Engineer: The target is a bacterial universal stress protein: MKIIVPSAGPVPDQRTAGYVINIAKRLNAQLVVLRVLMEKETEAVGEQSLSLFIEKGKKEKVPVIGILRRGDIASVIIEVAEEKSVDLIILGVSRGEIVAEWLNAEAMEKTDIPVLIIPKWVPPADRS

The starting nanobody, numbered sequentially like the target, is: QVQLVESGGGLVQAGDSLRLACAASGIVSSINTMGWFRQAPGKEREYIARINVGSGRTYYADSVKGRYTISRDNAKNTAYLQMNSLKPEDTANYYCAAIVLRDLGYYEGEDRYWGQGTQVTVSS

The two are predicted to dock like this:
């Protein structure tokens, strides 16, 4: 089983990353962590977000692969999910912008892959 | 190790159509995605469209949706951009890009290759 976890913007907090790793562990799944970069962001900025999940995966013995991509968020998620033959998309790891962009793009009409939206632990800082 | 050559640019009038071509050479079997960007003088480079080589899926920026169509001839390793209903605002250097995936173990990134560009000028 493969699960994709897309993120953008600020690095996810430790609790949210831990929750996702625990889901993957309980499902005996491989985790594909996708960081979507803005055109001005460097790969080094994206590696910080990926390192969080990779280190937690090592600790919990969950297979994790990190992927860096550029482009519009919803299209990149669908493209990578299909390319990697993932079984499940988990949203809600980053700020709520990914969920909003997913819904605005009507992305559920463009893929048959199930989507799980995790509950927020703390309200997003949606001020920028 | 991918080389890209754009062609098809020129001077046209508002409302006209143009078809740009981007021929890829070198290690073309490694290309994951081909796409188009543009840059007007004094502006940042703007994404326009891309096509995934494997799936054939196409994607468009909102600024050109409905007027531009990207396609690919797999036998010729050439991507095309059909531009219809051109406006003076579409005046720019148009750049082809190719994306090759870079597998480094725990990380998969992108190597991006650029053409030299072709100028499109739309007069009113």

Analyst: All structures and binding effects here are predicted from modelled interfaces, not measured.

Engineer: The binder's Glu110, in CDR3, lies against target Arg69 and forms a salt bridge with it. Does E110D reduce affinity?

Analyst: Yes, predicted affinity falls sharply, and no reliable pose emerges. Aspartate keeps the charge but is one carbon shorter, so reach probably matters.

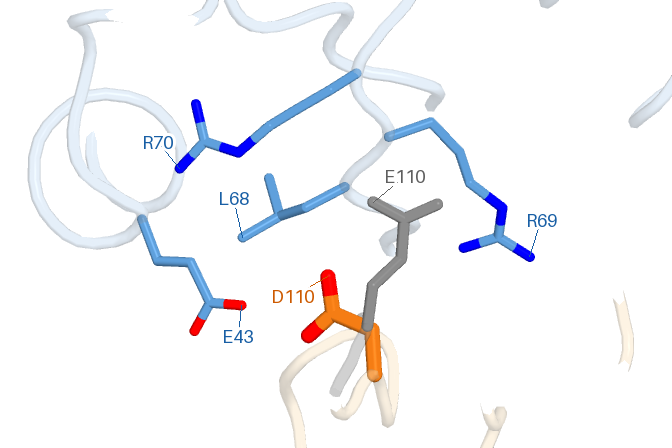
E110D overlaid on the earlier pose near target Glu43, Leu68, Arg69 and Arg70, with the old side chain gray, the new orange and target residues blue. These views use one predicted model apiece and draw its polar contacts as dashes; a bond that most other predictions lack is treated as absent in the text.

Engineer: In CDR2, Asn52 hydrogen-bonds to target Glu79 and Glu83. Good or bad for binding: N52A?

Analyst: Bad, the prediction says. Alanine makes no lasting contact, and the binder's Asn32 loses its bond to Glu83 too. The amide seems to support a small network around these helix glutamates.

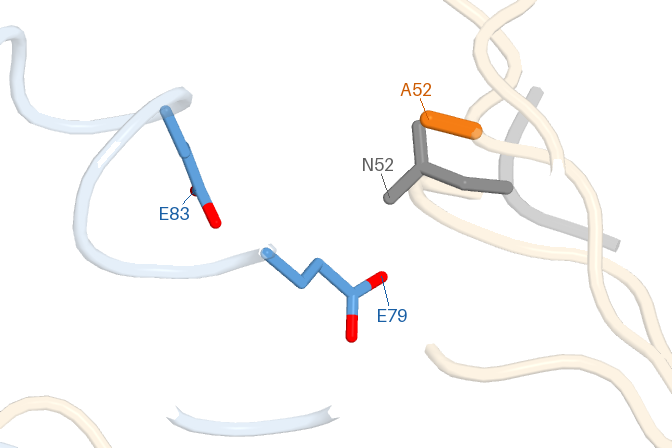
N52A beside target Glu79 and Glu83.

Engineer: CDR3's Arg102 forms a salt bridge with target Glu43. Does the R102Y variant bind more tightly than the best design so far?

Analyst: No; predicted binding is far weaker, with no dependable placement. Tyrosine cannot supply the positive charge that Glu43 presumably favors.

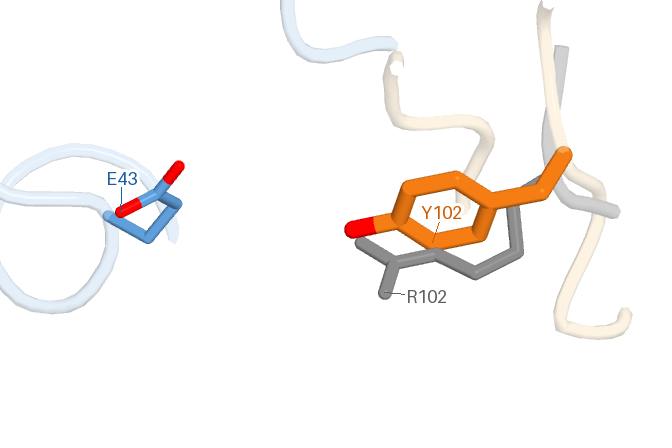
R102Y beside target Glu43.

Engineer: Tyr107, also in CDR3, rests on the target's helical Glu47 and Leu50. Does Y107D lower affinity?

Analyst: Yes, computed affinity drops steeply, and the pose becomes uncertain. Aspartate probably covers Leu50 poorly while bringing negative charge toward Glu47.

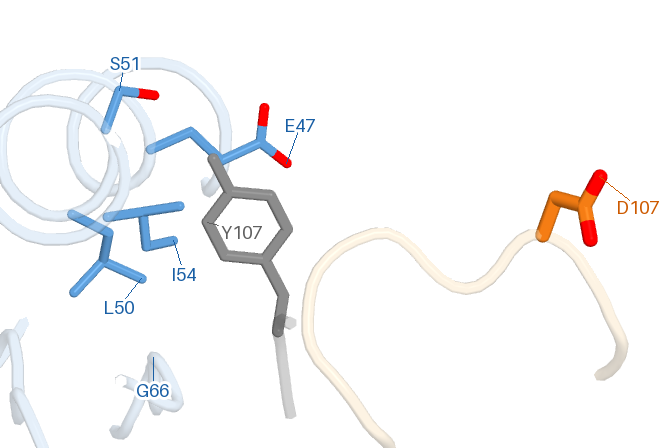
Y107D overlaid on the earlier pose, with target Glu47, Leu50, Ser51, Ile54 and Gly66.

Engineer: Next door, the binder's Glu108 makes backbone-to-backbone hydrogen bonds with target Gly66 and Leu68, plus salt bridges with Arg69 and Lys84. Is E108K good or bad?

Analyst: Very bad in the model, which finds no convincing pose. Lysine could in principle keep the backbone bonds, so the likely problem is a positive charge facing two others.

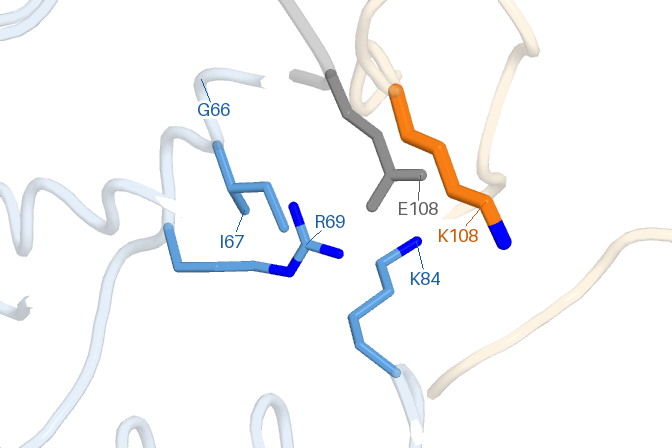
E108K overlaid on the earlier pose, with target Gly66, Ile67, Arg69 and Lys84.

Engineer: CDR1's Asn32 hydrogen-bonds to target Glu83. Does the N32D variant bind more tightly?

Analyst: No; binding is expected to be much weaker, and its placement is unreliable. Aspartate has a similar shape, but exchanges a hydrogen-bond donor for a charge that likely repels Glu83.

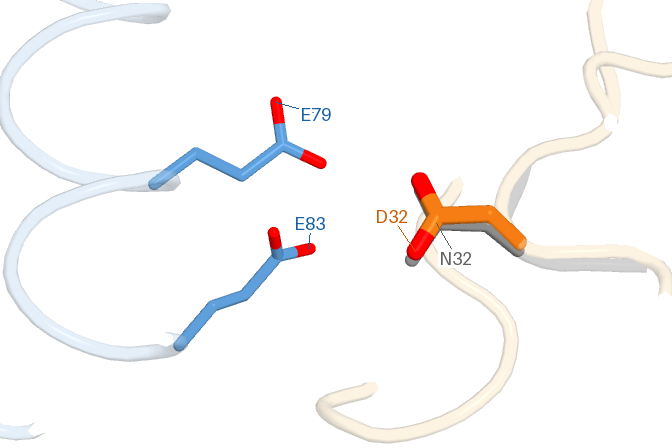
N32D overlaid on the earlier pose, with target Glu79 and Glu83.

Engineer: CDR3's Arg112 forms a salt bridge with target Glu39, but also sits near the like-charged Arg70. Does R112N reduce affinity?

Analyst: Yes, predicted affinity decreases, and the pose is in doubt. The bridge to Glu39 may be worth more than any relief from repulsion.

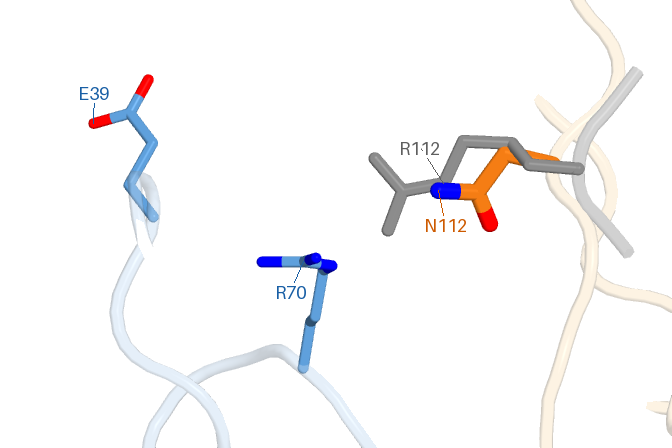
R112N beside target Glu39 and Arg70.

Engineer: Back to the binder's Tyr107, lying on target Glu47 and Leu50. Good or bad: Y107N?

Analyst: Very bad by prediction, again without a trustworthy pose. Asparagine is neutral, so charge alone cannot explain both replacements here. Losing the ring's broad packing surface fits both.

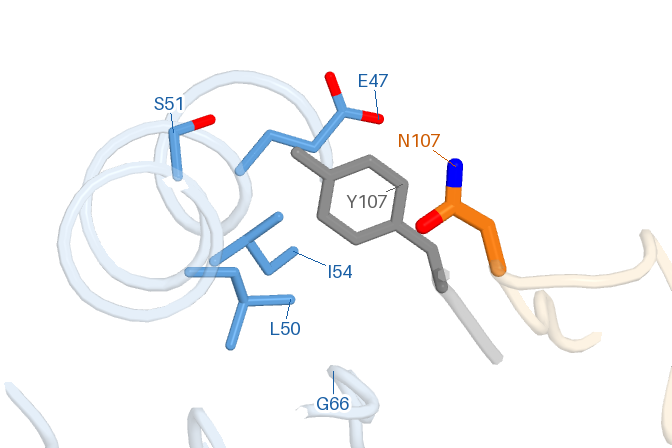
Y107N overlaid on the earlier pose, with target Glu47, Leu50, Ser51, Ile54 and Gly66.

Engineer: CDR3's Tyr106 leans on target Lys58 and shares a backbone hydrogen bond with Gly66. Does Y106H bind more tightly than the best design so far, still the starting sequence?

Analyst: Yes, it is predicted to bind more tightly, so it carries forward. His106 only grazes target Ile54 and Gly66, and the contacts don't explain the gain.

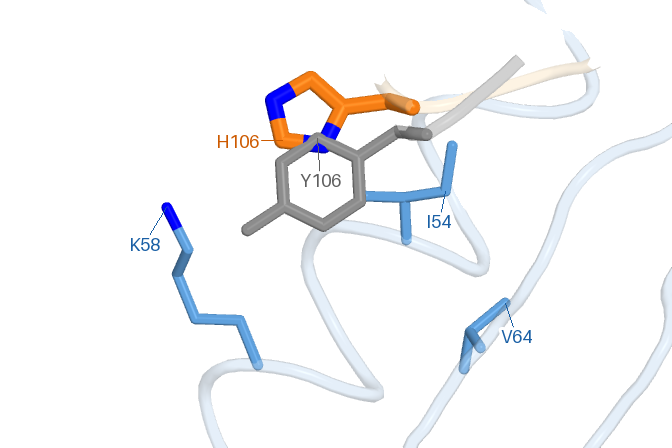
Y106H beside target Ile54, Lys58 and Val64.

Engineer: In CDR2, Arg57 forms a salt bridge with target Glu82 and hydrogen-bonds to the backbone of target Lys110. Does adding R57Y reduce affinity?

Analyst: No, computed affinity increases, and Tyr57 joins His106 in the best design so far. The ring settles against Ser75, Ile78 and Glu79 on the target helix. The binder's Tyr59 trades its contact with Glu79 for Asp72, while its Glu108 comes near the like-charged Glu83. Covering the helix, including hydrophobic Ile78, plausibly outweighs that repulsion and the lost polar bonds.

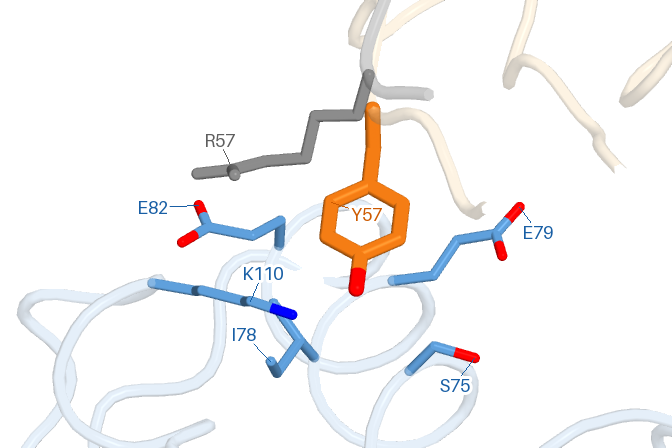
R57Y beside target Ser75, Ile78, Glu79, Glu82 and Lys110.

Engineer: That leaves CDR2's Tyr59 against target Asp72 and Ser75. Good or bad for binding: Y59N?

Analyst: Bad, as modelled. Asn59 hydrogen-bonds to Ser75, but the binder's Arg50 loses its own bond to that serine, and Tyr57 no longer rests on it. One new hydrogen bond apparently cannot replace a ring that also seems to support its neighbors.

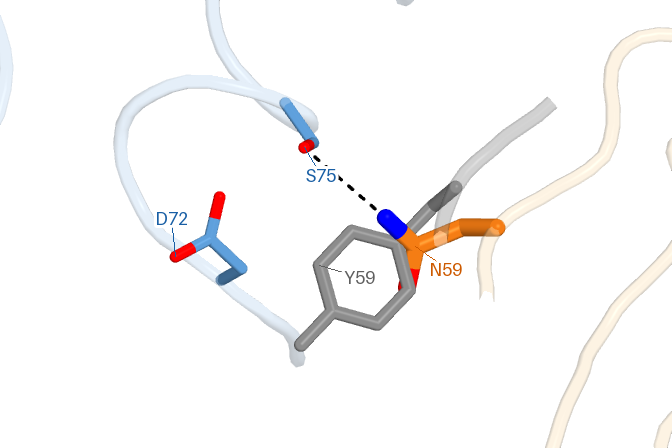
Y59N beside target Asp72 and Ser75.

Engineer: CDR1's Thr33 just brushes target Glu79. Does the T33Y variant bind more tightly?

Analyst: No; predicted binding is weaker. Tyr33 hydrogen-bonds to target Glu83, but the binder's Asn32 loses that partner, and Arg50 loses its bond to Ser75. The bulkier side chain seems to displace existing interactions.

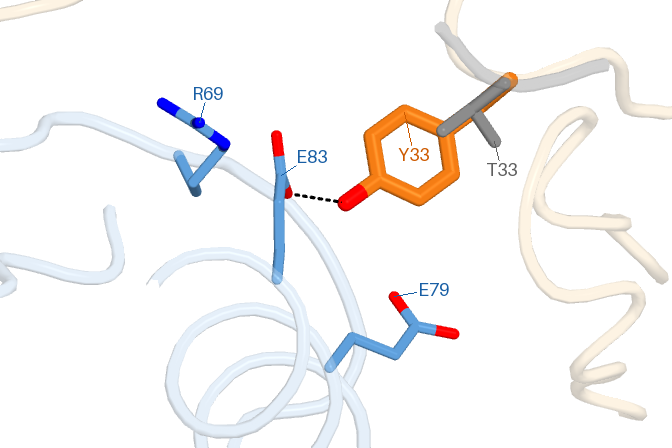
T33Y beside target Arg69, Glu79 and Glu83.

Engineer: The binder's Asn32 still hydrogen-bonds to target Glu83 in the best design so far. Does N32H reduce affinity?

Analyst: No, affinity is predicted to increase, and this replacement is kept. His32 preserves the hydrogen bond and also lies against Glu83, while the binder's Glu108 is no longer close to that glutamate. Alongside N32D, this suggests the position needs a donor and benefits from extra contact surface.

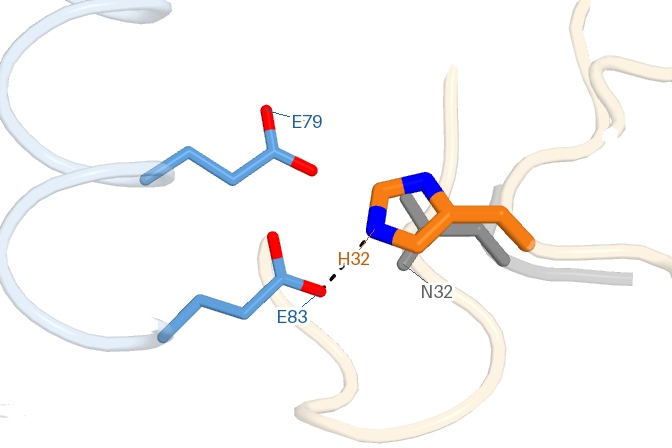
N32H beside target Glu79 and Glu83.

Engineer: The binder's Glu110 now rests on target Arg69 and hydrogen-bonds to the backbone of Arg70. Is E110F good or bad?

Analyst: Very bad in the prediction, with no credible pose. Phenylalanine offers surface but cannot accept that side-chain hydrogen bond. Taken with E110D, this suggests both glutamate's length and its carboxylate matter.

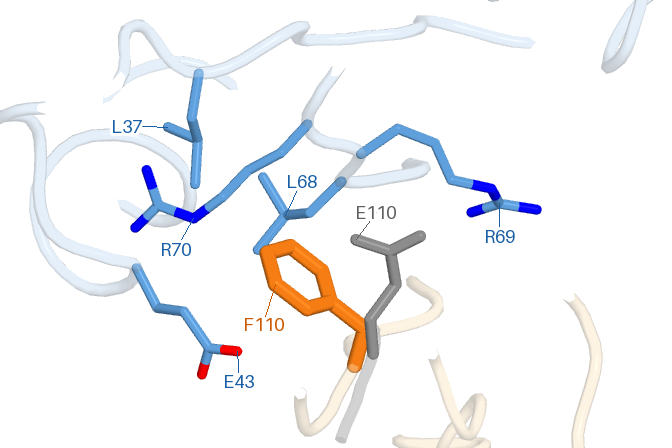
E110F beside target Leu37, Glu43, Leu68, Arg69 and Arg70.

Engineer: CDR3's Leu101 also lies against target Arg69. Does L101A bind more tightly than the best design so far?

Analyst: No; modelled binding is weaker. Ala101 has no persistent contact. The binder's His32 leaves Glu83 for Arg69, and its Arg50 loses the bond to Ser75. New packing of Arg50 on target Glu79 and of binder Ser55 on target Glu82 evidently does not compensate. Leucine probably fills space that keeps the surrounding contacts in register.

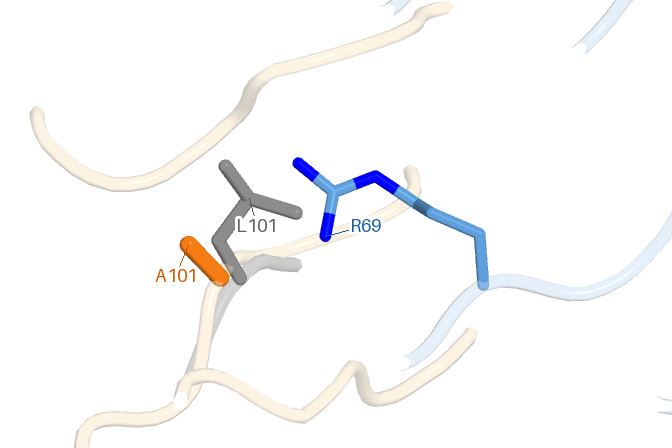
L101A beside target Arg69.

Engineer: Which design is best overall?

Analyst: The one carrying N32H/R57Y/Y106H. It is predicted to bind far better than the starting nanobody, with a confidently modelled interface. Its sequence is: QVQLVESGGGLVQAGDSLRLACAASGIVSSIHTMGWFRQAPGKEREYIARINVGSGYTYYADSVKGRYTISRDNAKNTAYLQMNSLKPEDTANYYCAAIVLRDLGHYEGEDRYWGQGTQVTVSS

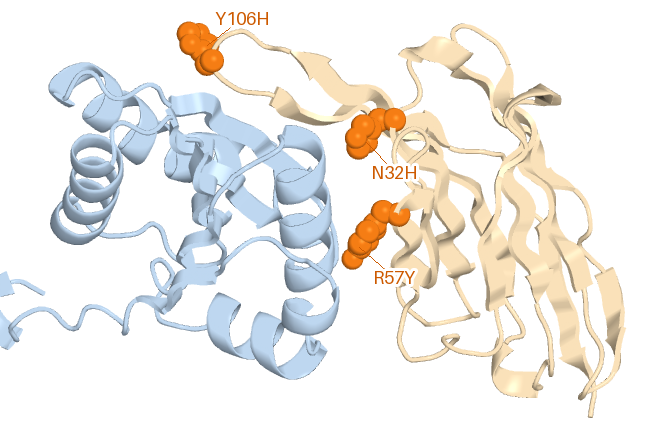
The whole final complex, with the target pale blue, the binder pale orange and the side chains that differ from the start as orange spheres.

Engineer: What does this target want from a binder?

Analyst: The predictions favor a CDR3 that pairs with the target's strand and matches the surrounding charges. Binder Glu108 bonds through its backbone to Gly66 and Leu68 and bridges to Arg69 and Lys84, while a full-length Glu110 reaches Arg69 and the Arg70 backbone. Binder Arg102 and Arg112 meet target Glu43 and Glu39. Packing comes from Leu101 on Arg69 and the large ring of Tyr107 on Glu47, Leu50, Gly66 and Leu68. At binder position 106, histidine is favored over tyrosine, for unclear reasons.

Along the target helix from Ser75 to Glu83, the predictions favor donors and rings: His32 for Glu83, Asn52 and Arg50 for Glu79, Tyr57 over Ile78, and Tyr59 on the adjoining loop's Asp72. The framework also touches the target, with Phe37 on Glu39 and Glu44 paired with Lys40, though no round tests those contacts.

The predictions argue against an acid at binder position 32, a positive charge at 108, losing either CDR3 arginine that forms a salt bridge, and shrinking 52, 59, 101, 107 or 110. They also disfavor the rings tried at 33 and 110. A new hydrogen bond is not expected to help when it costs the contacts around it.